# Shaping a minibinder against a phage protein

The target is a phage protein, or possibly a single domain of one. The site combines a stretch of strand and loop with parts of nearby helices, and offers both hydrophobic and charged side chains.

Target sequence: MNTELMNELKELLGLFPMSYINANLEVILIPKTNTYFSLEGVQSRRDIIAKLLMWCSRTIAKGQPFKSEKRNCLFREFTKNFLNRYLGTLFSDEDMALIYQRLGNGINPELTYRFIDSGFDMEVLDDDQRCPIHSKA

Starting minibinder, 76 residues long: QPSGKIGYLNIEAIVDYFREYDDIDLEEVEEFLRIVVNDNPDVLRSLYDYAKQFEDDPKAQKLIDLIEKVLAEYEQ

The structures and outcomes here all come from computer prediction, and no binding has been measured. Each variant is built on and compared with the baseline, the best design up to that point.

## 1. What does alanine do at position 35?

We mutate isoleucine 35 to alanine in the binder's second helix, where it rests against the target's Pro31. This is expected to hurt. Ala35 only grazes the target's Tyr20 and Ile28, and a methyl group is probably too small to cover this hydrophobic patch.

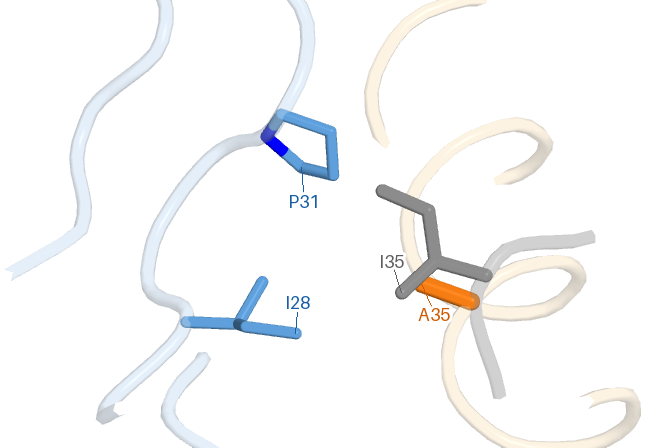
Isoleucine 35 to alanine near the target's Ile28 and Pro31, with the old side chain gray, the new one orange and target residues blue. Dashes in these pictures mark polar contacts in a single prediction; the description keeps to bonds found in a majority of the models.

## 2. How about arginine at position 35?

Mutating isoleucine 35 to arginine puts a long, charged side chain in place of the one touching the target's Pro31. The variant is predicted to bind far more weakly. It cannot be placed reliably on the target, though a charge plausibly sits poorly against such nonpolar neighbors.

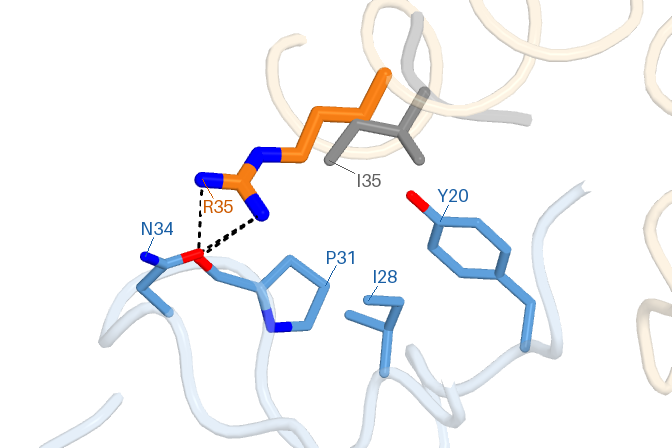
Isoleucine 35 to arginine, with the target's Tyr20, Ile28, Pro31 and Asn34.

## 3. What happens with a larger ring and one less charge?

This variant combines tyrosine 17 to tryptophan with glutamate 28 to glutamine. In the first helix, Tyr17 touches the target's Pro17. In the second, Glu28 lies against the target's Pro31, Lys32 and Phe66 and forms a salt bridge with its Arg71.

Together they are predicted to weaken binding. Trp17 reaches the target's Pro17 and Met18, while Gln28 rests on Met18 with no salt bridge. The binder's Tyr21 and Val29 also lose their contacts. The missing charge may matter, but either mutation could be responsible.

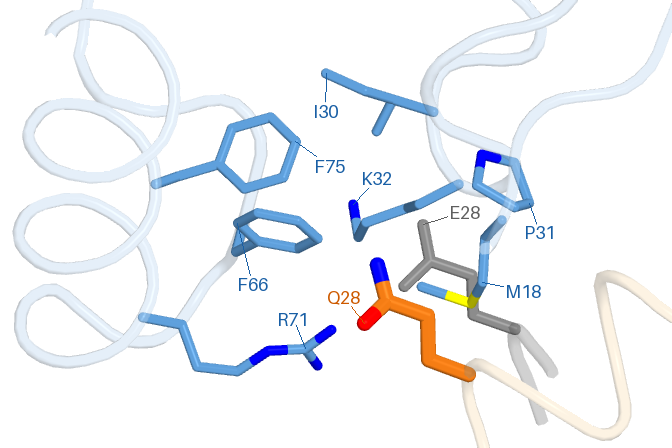
Glutamate 28 to glutamine, with target residues including Met18, Pro31, Lys32 and Arg71.

## 4. Can serine stand in at position 28?

Glutamate 28 to serine, on its own, shortens and neutralizes the partner of the target's Arg71. The mutation is predicted to be harmful. No dependable pose emerges, so the loss of that salt bridge is only a likely explanation.

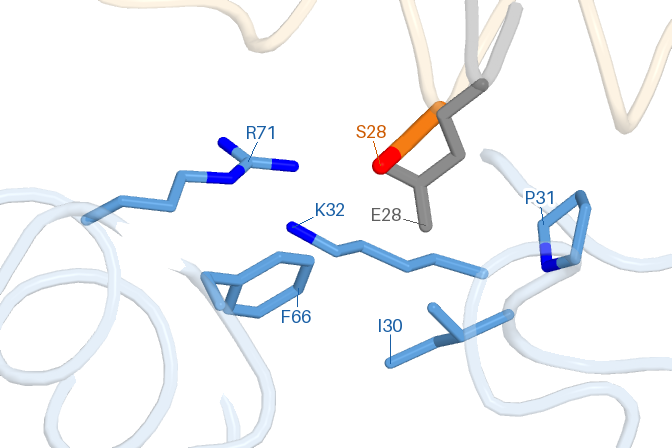
Glutamate 28 to serine, with the target's Pro31, Lys32, Phe66 and Arg71.

## 5. Can asparagine?

Glutamate 28 to asparagine offers the target's Arg71 a short amide instead of an acid. This is expected to hurt badly. The pose is again uncertain, and nothing shows why asparagine fares worse than serine. Polarity alone seems not to replace the charge and reach of glutamate.

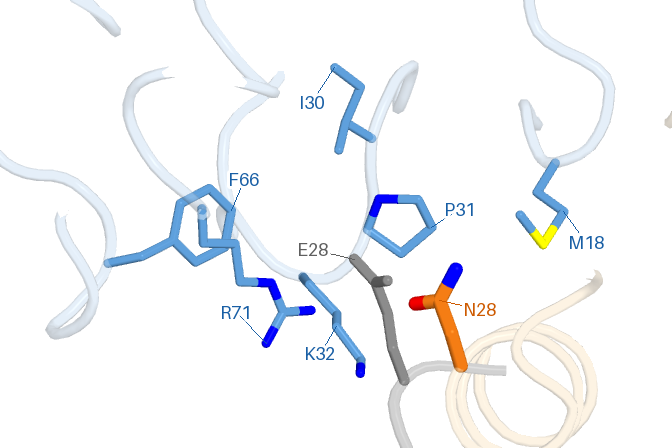
Asparagine replacing glutamate 28, near the target's Met18, Pro31, Lys32 and Arg71.

## 6. What if the charge at position 28 is reversed?

With glutamate 28 to arginine, the acid beside the target's Lys32 and Arg71 becomes a base. The change is predicted to be severely damaging. Repulsion is a natural suspect, although the modeled complex is too uncertain to confirm it.

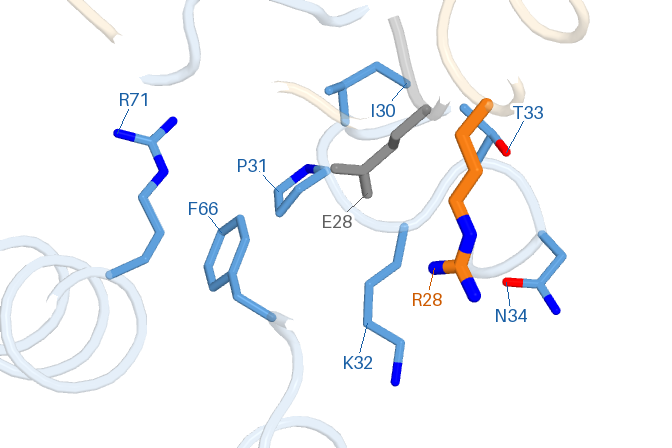
Glutamate 28 to arginine, with target residues including Lys32, Phe66 and Arg71.

## 7. Does the hydroxyl at position 21 matter?

The binder's Tyr21, in the loop between the first two helices, leans on the target's Leu74. Mutating tyrosine 21 to phenylalanine is predicted to be harmless, with no real gain. Phe21 makes no consistent contact with the target, which suggests that this touch contributes little. The baseline keeps tyrosine.

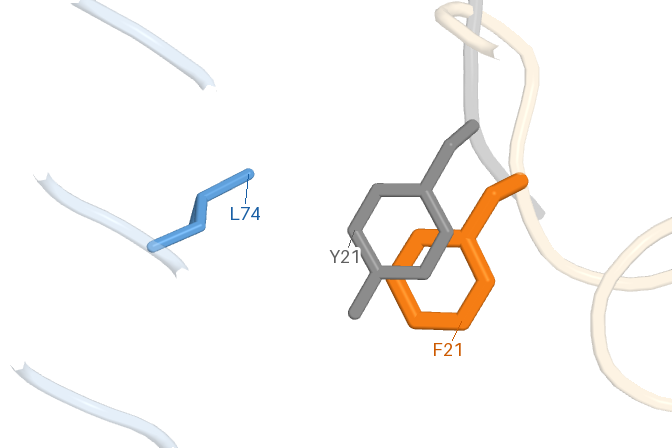
Tyrosine 21 to phenylalanine beside the target's Leu74.

## 8. Ring or aliphatic chain at position 32?

Next is phenylalanine 32 to leucine, in the second helix. The ring spreads over the target's Met18, Ser19, Tyr20 and Pro31.

This variant is predicted to bind much more tightly and becomes the baseline. Leu32 keeps the contacts with Met18 and Pro31, and the binder's Ile35 now settles against the target's Tyr20. A smaller hydrophobic side chain may let the helix seat better, even though it touches less itself.

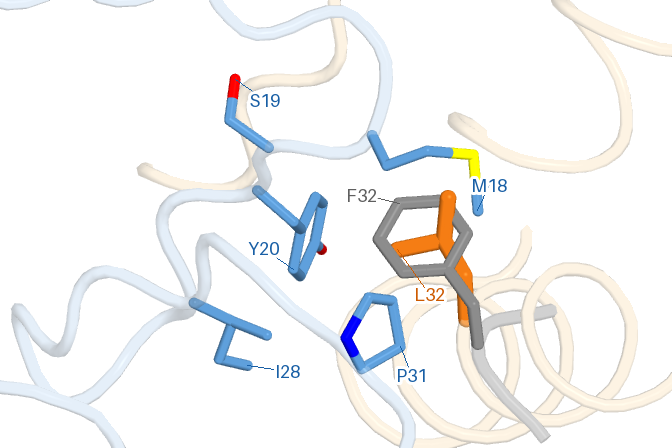
Phenylalanine 32 to leucine among the target's Met18, Ser19, Tyr20, Ile28 and Pro31.

## 9. What do alanine at 27 and isoleucine at 32 do together?

We pair glutamate 27 to alanine with leucine 32 to isoleucine. In the baseline, Glu27 forms a salt bridge with the target's Lys32, and Leu32 sits on the target's Met18 and Pro31.

The pair is expected to hurt. Ala27 has no lasting target contact, while Ile32 touches the same partners as leucine. The binder's Glu28 slips off Met18, and its Ile35 off Tyr20. The cause could be the lost salt bridge, isoleucine's branching close to the backbone, or both.

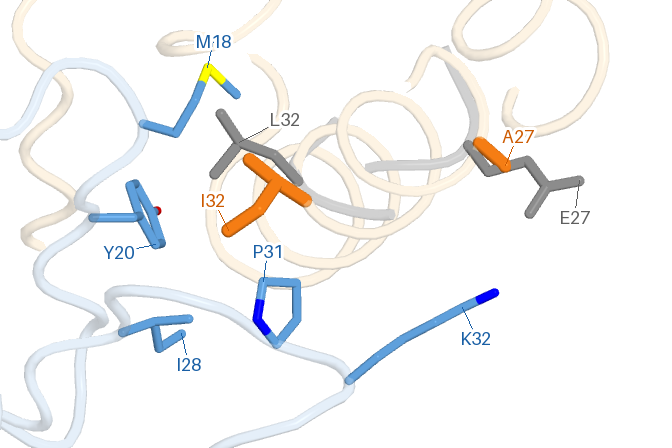
Leucine 32 to isoleucine and glutamate 27 to alanine, with the target's Met18, Tyr20, Pro31 and Lys32.

## 10. How does methionine fit at position 9?

Leucine 9 to methionine alters a residue in the binder's N-terminal loop that lies against the target's Tyr20. It is predicted to be advantageous, so Met9 joins the baseline. The partner is still Tyr20, so the contacts don't explain the gain. Perhaps a flexible, unbranched chain adapts better to the ring.

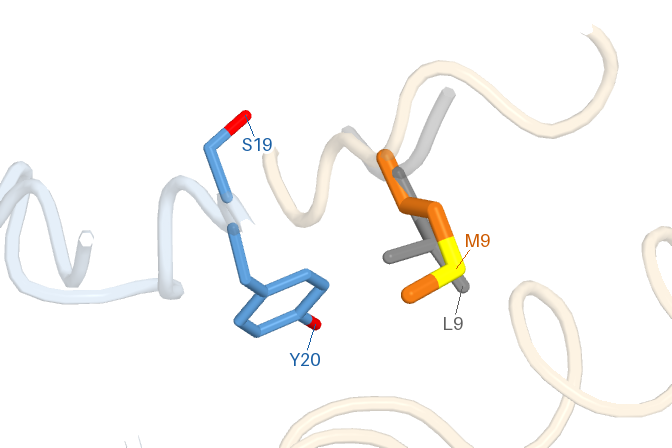
Leucine 9 to methionine, next to the target's Ser19 and Tyr20.

## 11. And tryptophan at position 9?

Methionine 9 to tryptophan brings a large aromatic group to the same contact with the target's Tyr20. This is predicted to weaken binding sharply. Trp9 still touches Tyr20 and even adds a hydrogen bond to the backbone of the target's Ser19. Its rigid bulk may cost more than that bond returns.

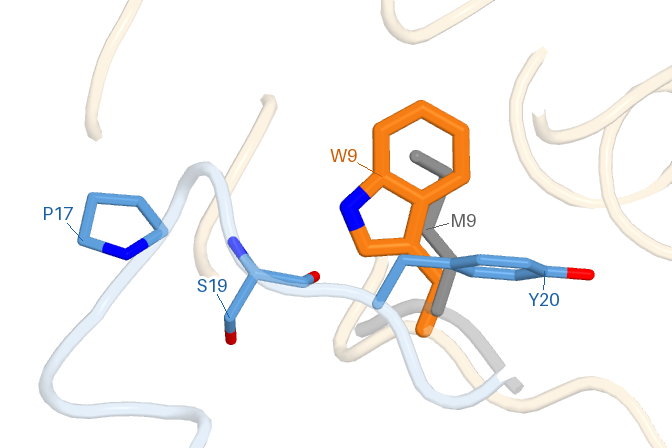
Methionine 9 to tryptophan, with the target's Pro17, Ser19 and Tyr20.

## 12. What follows from aspartate at 7 and leucine at 14?

Here glycine 7 to aspartate comes with isoleucine 14 to leucine. Gly7, in the N-terminal loop, only brushes the target's Tyr20 and Ile21. Ile14, in the first helix, rests on the target's Met18.

The combination is expected to help, and both mutations carry forward. Asp7 makes a backbone-to-backbone hydrogen bond with the target's Ile21 and lies against its Asn22, while Leu14 just skims Pro17 and Met18. The binder shifts, bringing its Pro2 onto the target's Ile28, Asn34 and Tyr36 and giving up contacts elsewhere, including Ile6 with the target's Leu25. A better-anchored N-terminus could explain the gain, but neither mutation can be credited alone.

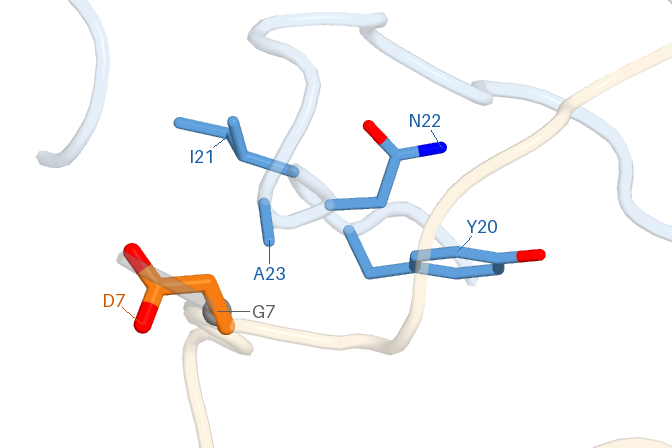
Glycine 7 to aspartate alongside the target's Tyr20, Ile21, Asn22 and Ala23.

## 13. How does arginine fare at position 10?

The binder's Asn10, just before the first helix, hydrogen bonds to the backbone of the target's Lys10 and touches its Gly14. Asparagine 10 to arginine is predicted to be very harmful.

Arg10 stays on Gly14 but loses the hydrogen bond. Farther away, the binder's Tyr17 leaves the target's Phe78, and its Asp23 loses a salt bridge to Lys70. A short amide probably suits this backbone contact better than a long cation near a lysine.

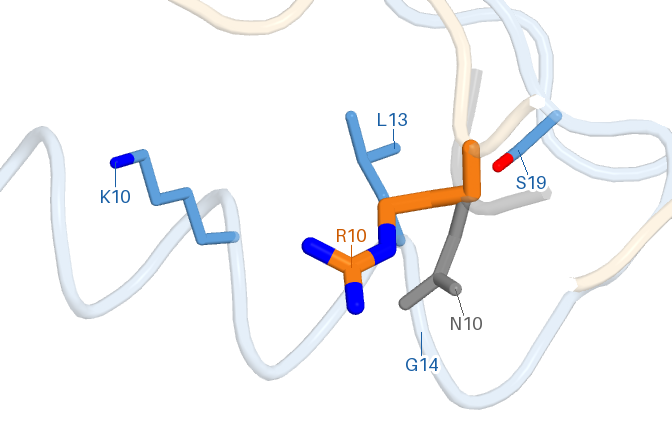
Asparagine 10 to arginine, with the target's Lys10, Leu13, Gly14 and Ser19.

## 14. Does branching matter at position 35?

By now the binder's Ile35 makes only glancing contact with the target's Tyr20. Isoleucine 35 to leucine is predicted to be tolerated, leaving the baseline unchanged. Leu35 sits more fully on Tyr20 without a clear benefit. Given the alanine and arginine variants, size and hydrophobicity seem to matter more here than exact shape.

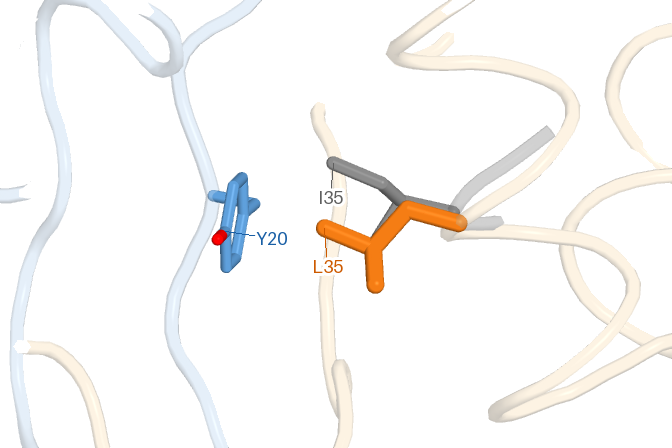
Isoleucine 35 to leucine beside the target's Tyr20.

## 15. What do polar residues do at positions 13 and 32?

This variant joins alanine 13 to asparagine with leucine 32 to glutamate. Ala13, in the first helix, sits against the target's Gly14, and Leu32 now covers the target's Met18 and Tyr20.

It is predicted to bind much more weakly. Asn13 gains a hydrogen bond to the Gly14 backbone, and Glu32 a salt bridge to the target's Arg71. However, the binder's Asn10 comes off Gly14, and its Glu28 and Val29 come off Met18. Placing a charge on a hydrophobic patch may be costly, as may crowding Gly14, and the two effects can't be separated.

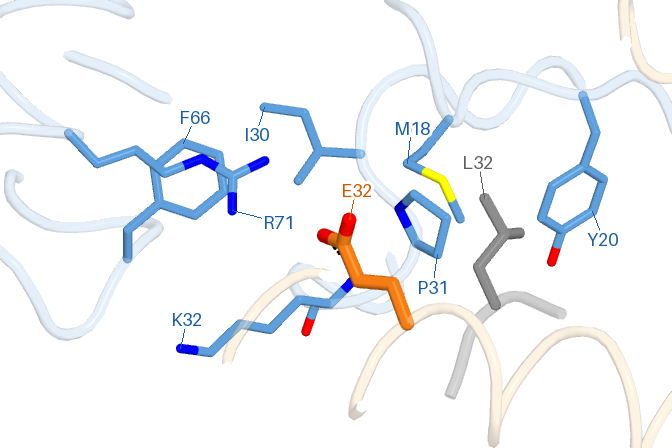
Leucine 32 to glutamate, with target residues including Met18, Tyr20, Pro31 and Arg71.

## 16. What about alanine at 2 and aspartate at 13?

We combine proline 2 to alanine with alanine 13 to aspartate. Pro2 nestles against the target's Ile28, Asn34 and Tyr36, and Ala13 against its Gly14.

The pair is predicted to be highly damaging. The binder moves, Ala2 finds no stable contact, and Asp13 only grazes the target's Gly14 and Pro17. The binder's Ser3 also loses its hydrogen bonds to the target's Asn24 and Glu26. Proline may have held the tail in place, but the new charge at 13 could equally be at fault.

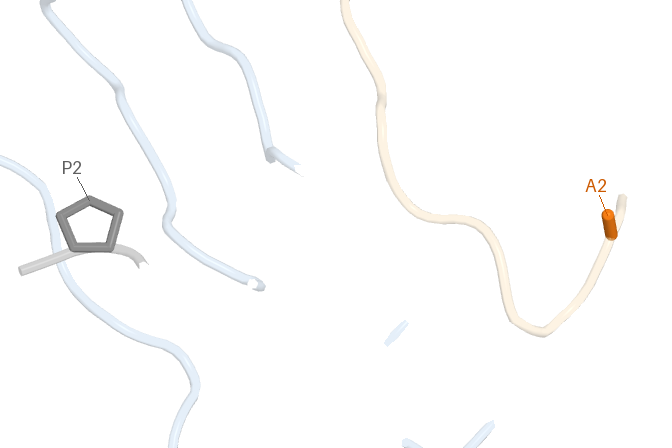
Proline 2 to alanine, with the old binder laid onto the new pose and no target residue near enough to draw.

## What the predictions favor

The best design is the one from variant 12. It carries glycine 7 to aspartate, leucine 9 to methionine, isoleucine 14 to leucine and phenylalanine 32 to leucine. It is predicted to bind far more tightly than the starting design, with a confidently modeled interface.

Its sequence: QPSGKIDYMNIEALVDYFREYDDIDLEEVEELLRIVVNDNPDVLRSLYDYAKQFEDDPKAQKLIDLIEKVLAEYEQ

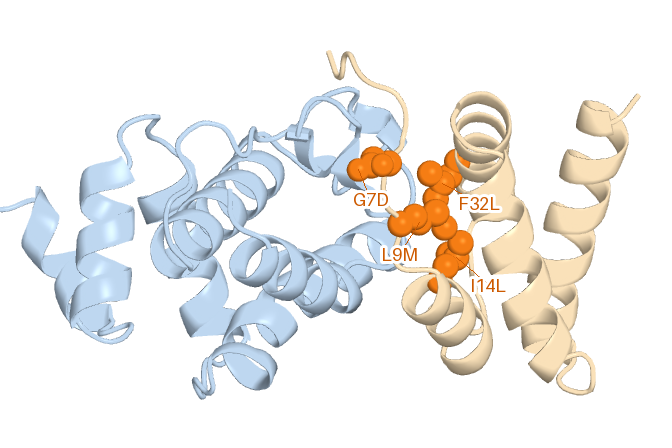
The whole final complex, with the target pale blue, the binder pale orange and side chains that differ from the start as orange spheres.

The predictions favor an N-terminal loop that follows the target's strand. Binder residues 5, 7 and 8 pair their backbones with the target's Ala23 and Ile21, with Pro2 and Ser3 holding the tip. A short amide suits position 10, and alanine looks safest at 13, although it was only changed alongside other mutations. Methionine is preferred at 9, despite making no firm contact in the final model.

In the second helix, the predictions favor leucine at 32 over the target's Met18 and Tyr20, isoleucine or leucine at 35, and glutamate at 28 facing the target's Arg71. The binder's Tyr17 and Asp23, against the target's Phe78 and Lys70, extend the interface but were never changed alone.

The things to avoid are bulky rings at 9 and 32, arginine at 10, a tiny or positively charged residue at 35, and loss of the acid at 28. Polar replacements at 13 and 32 are also suspect, since a new hydrogen bond or salt bridge need not make up for disturbed packing.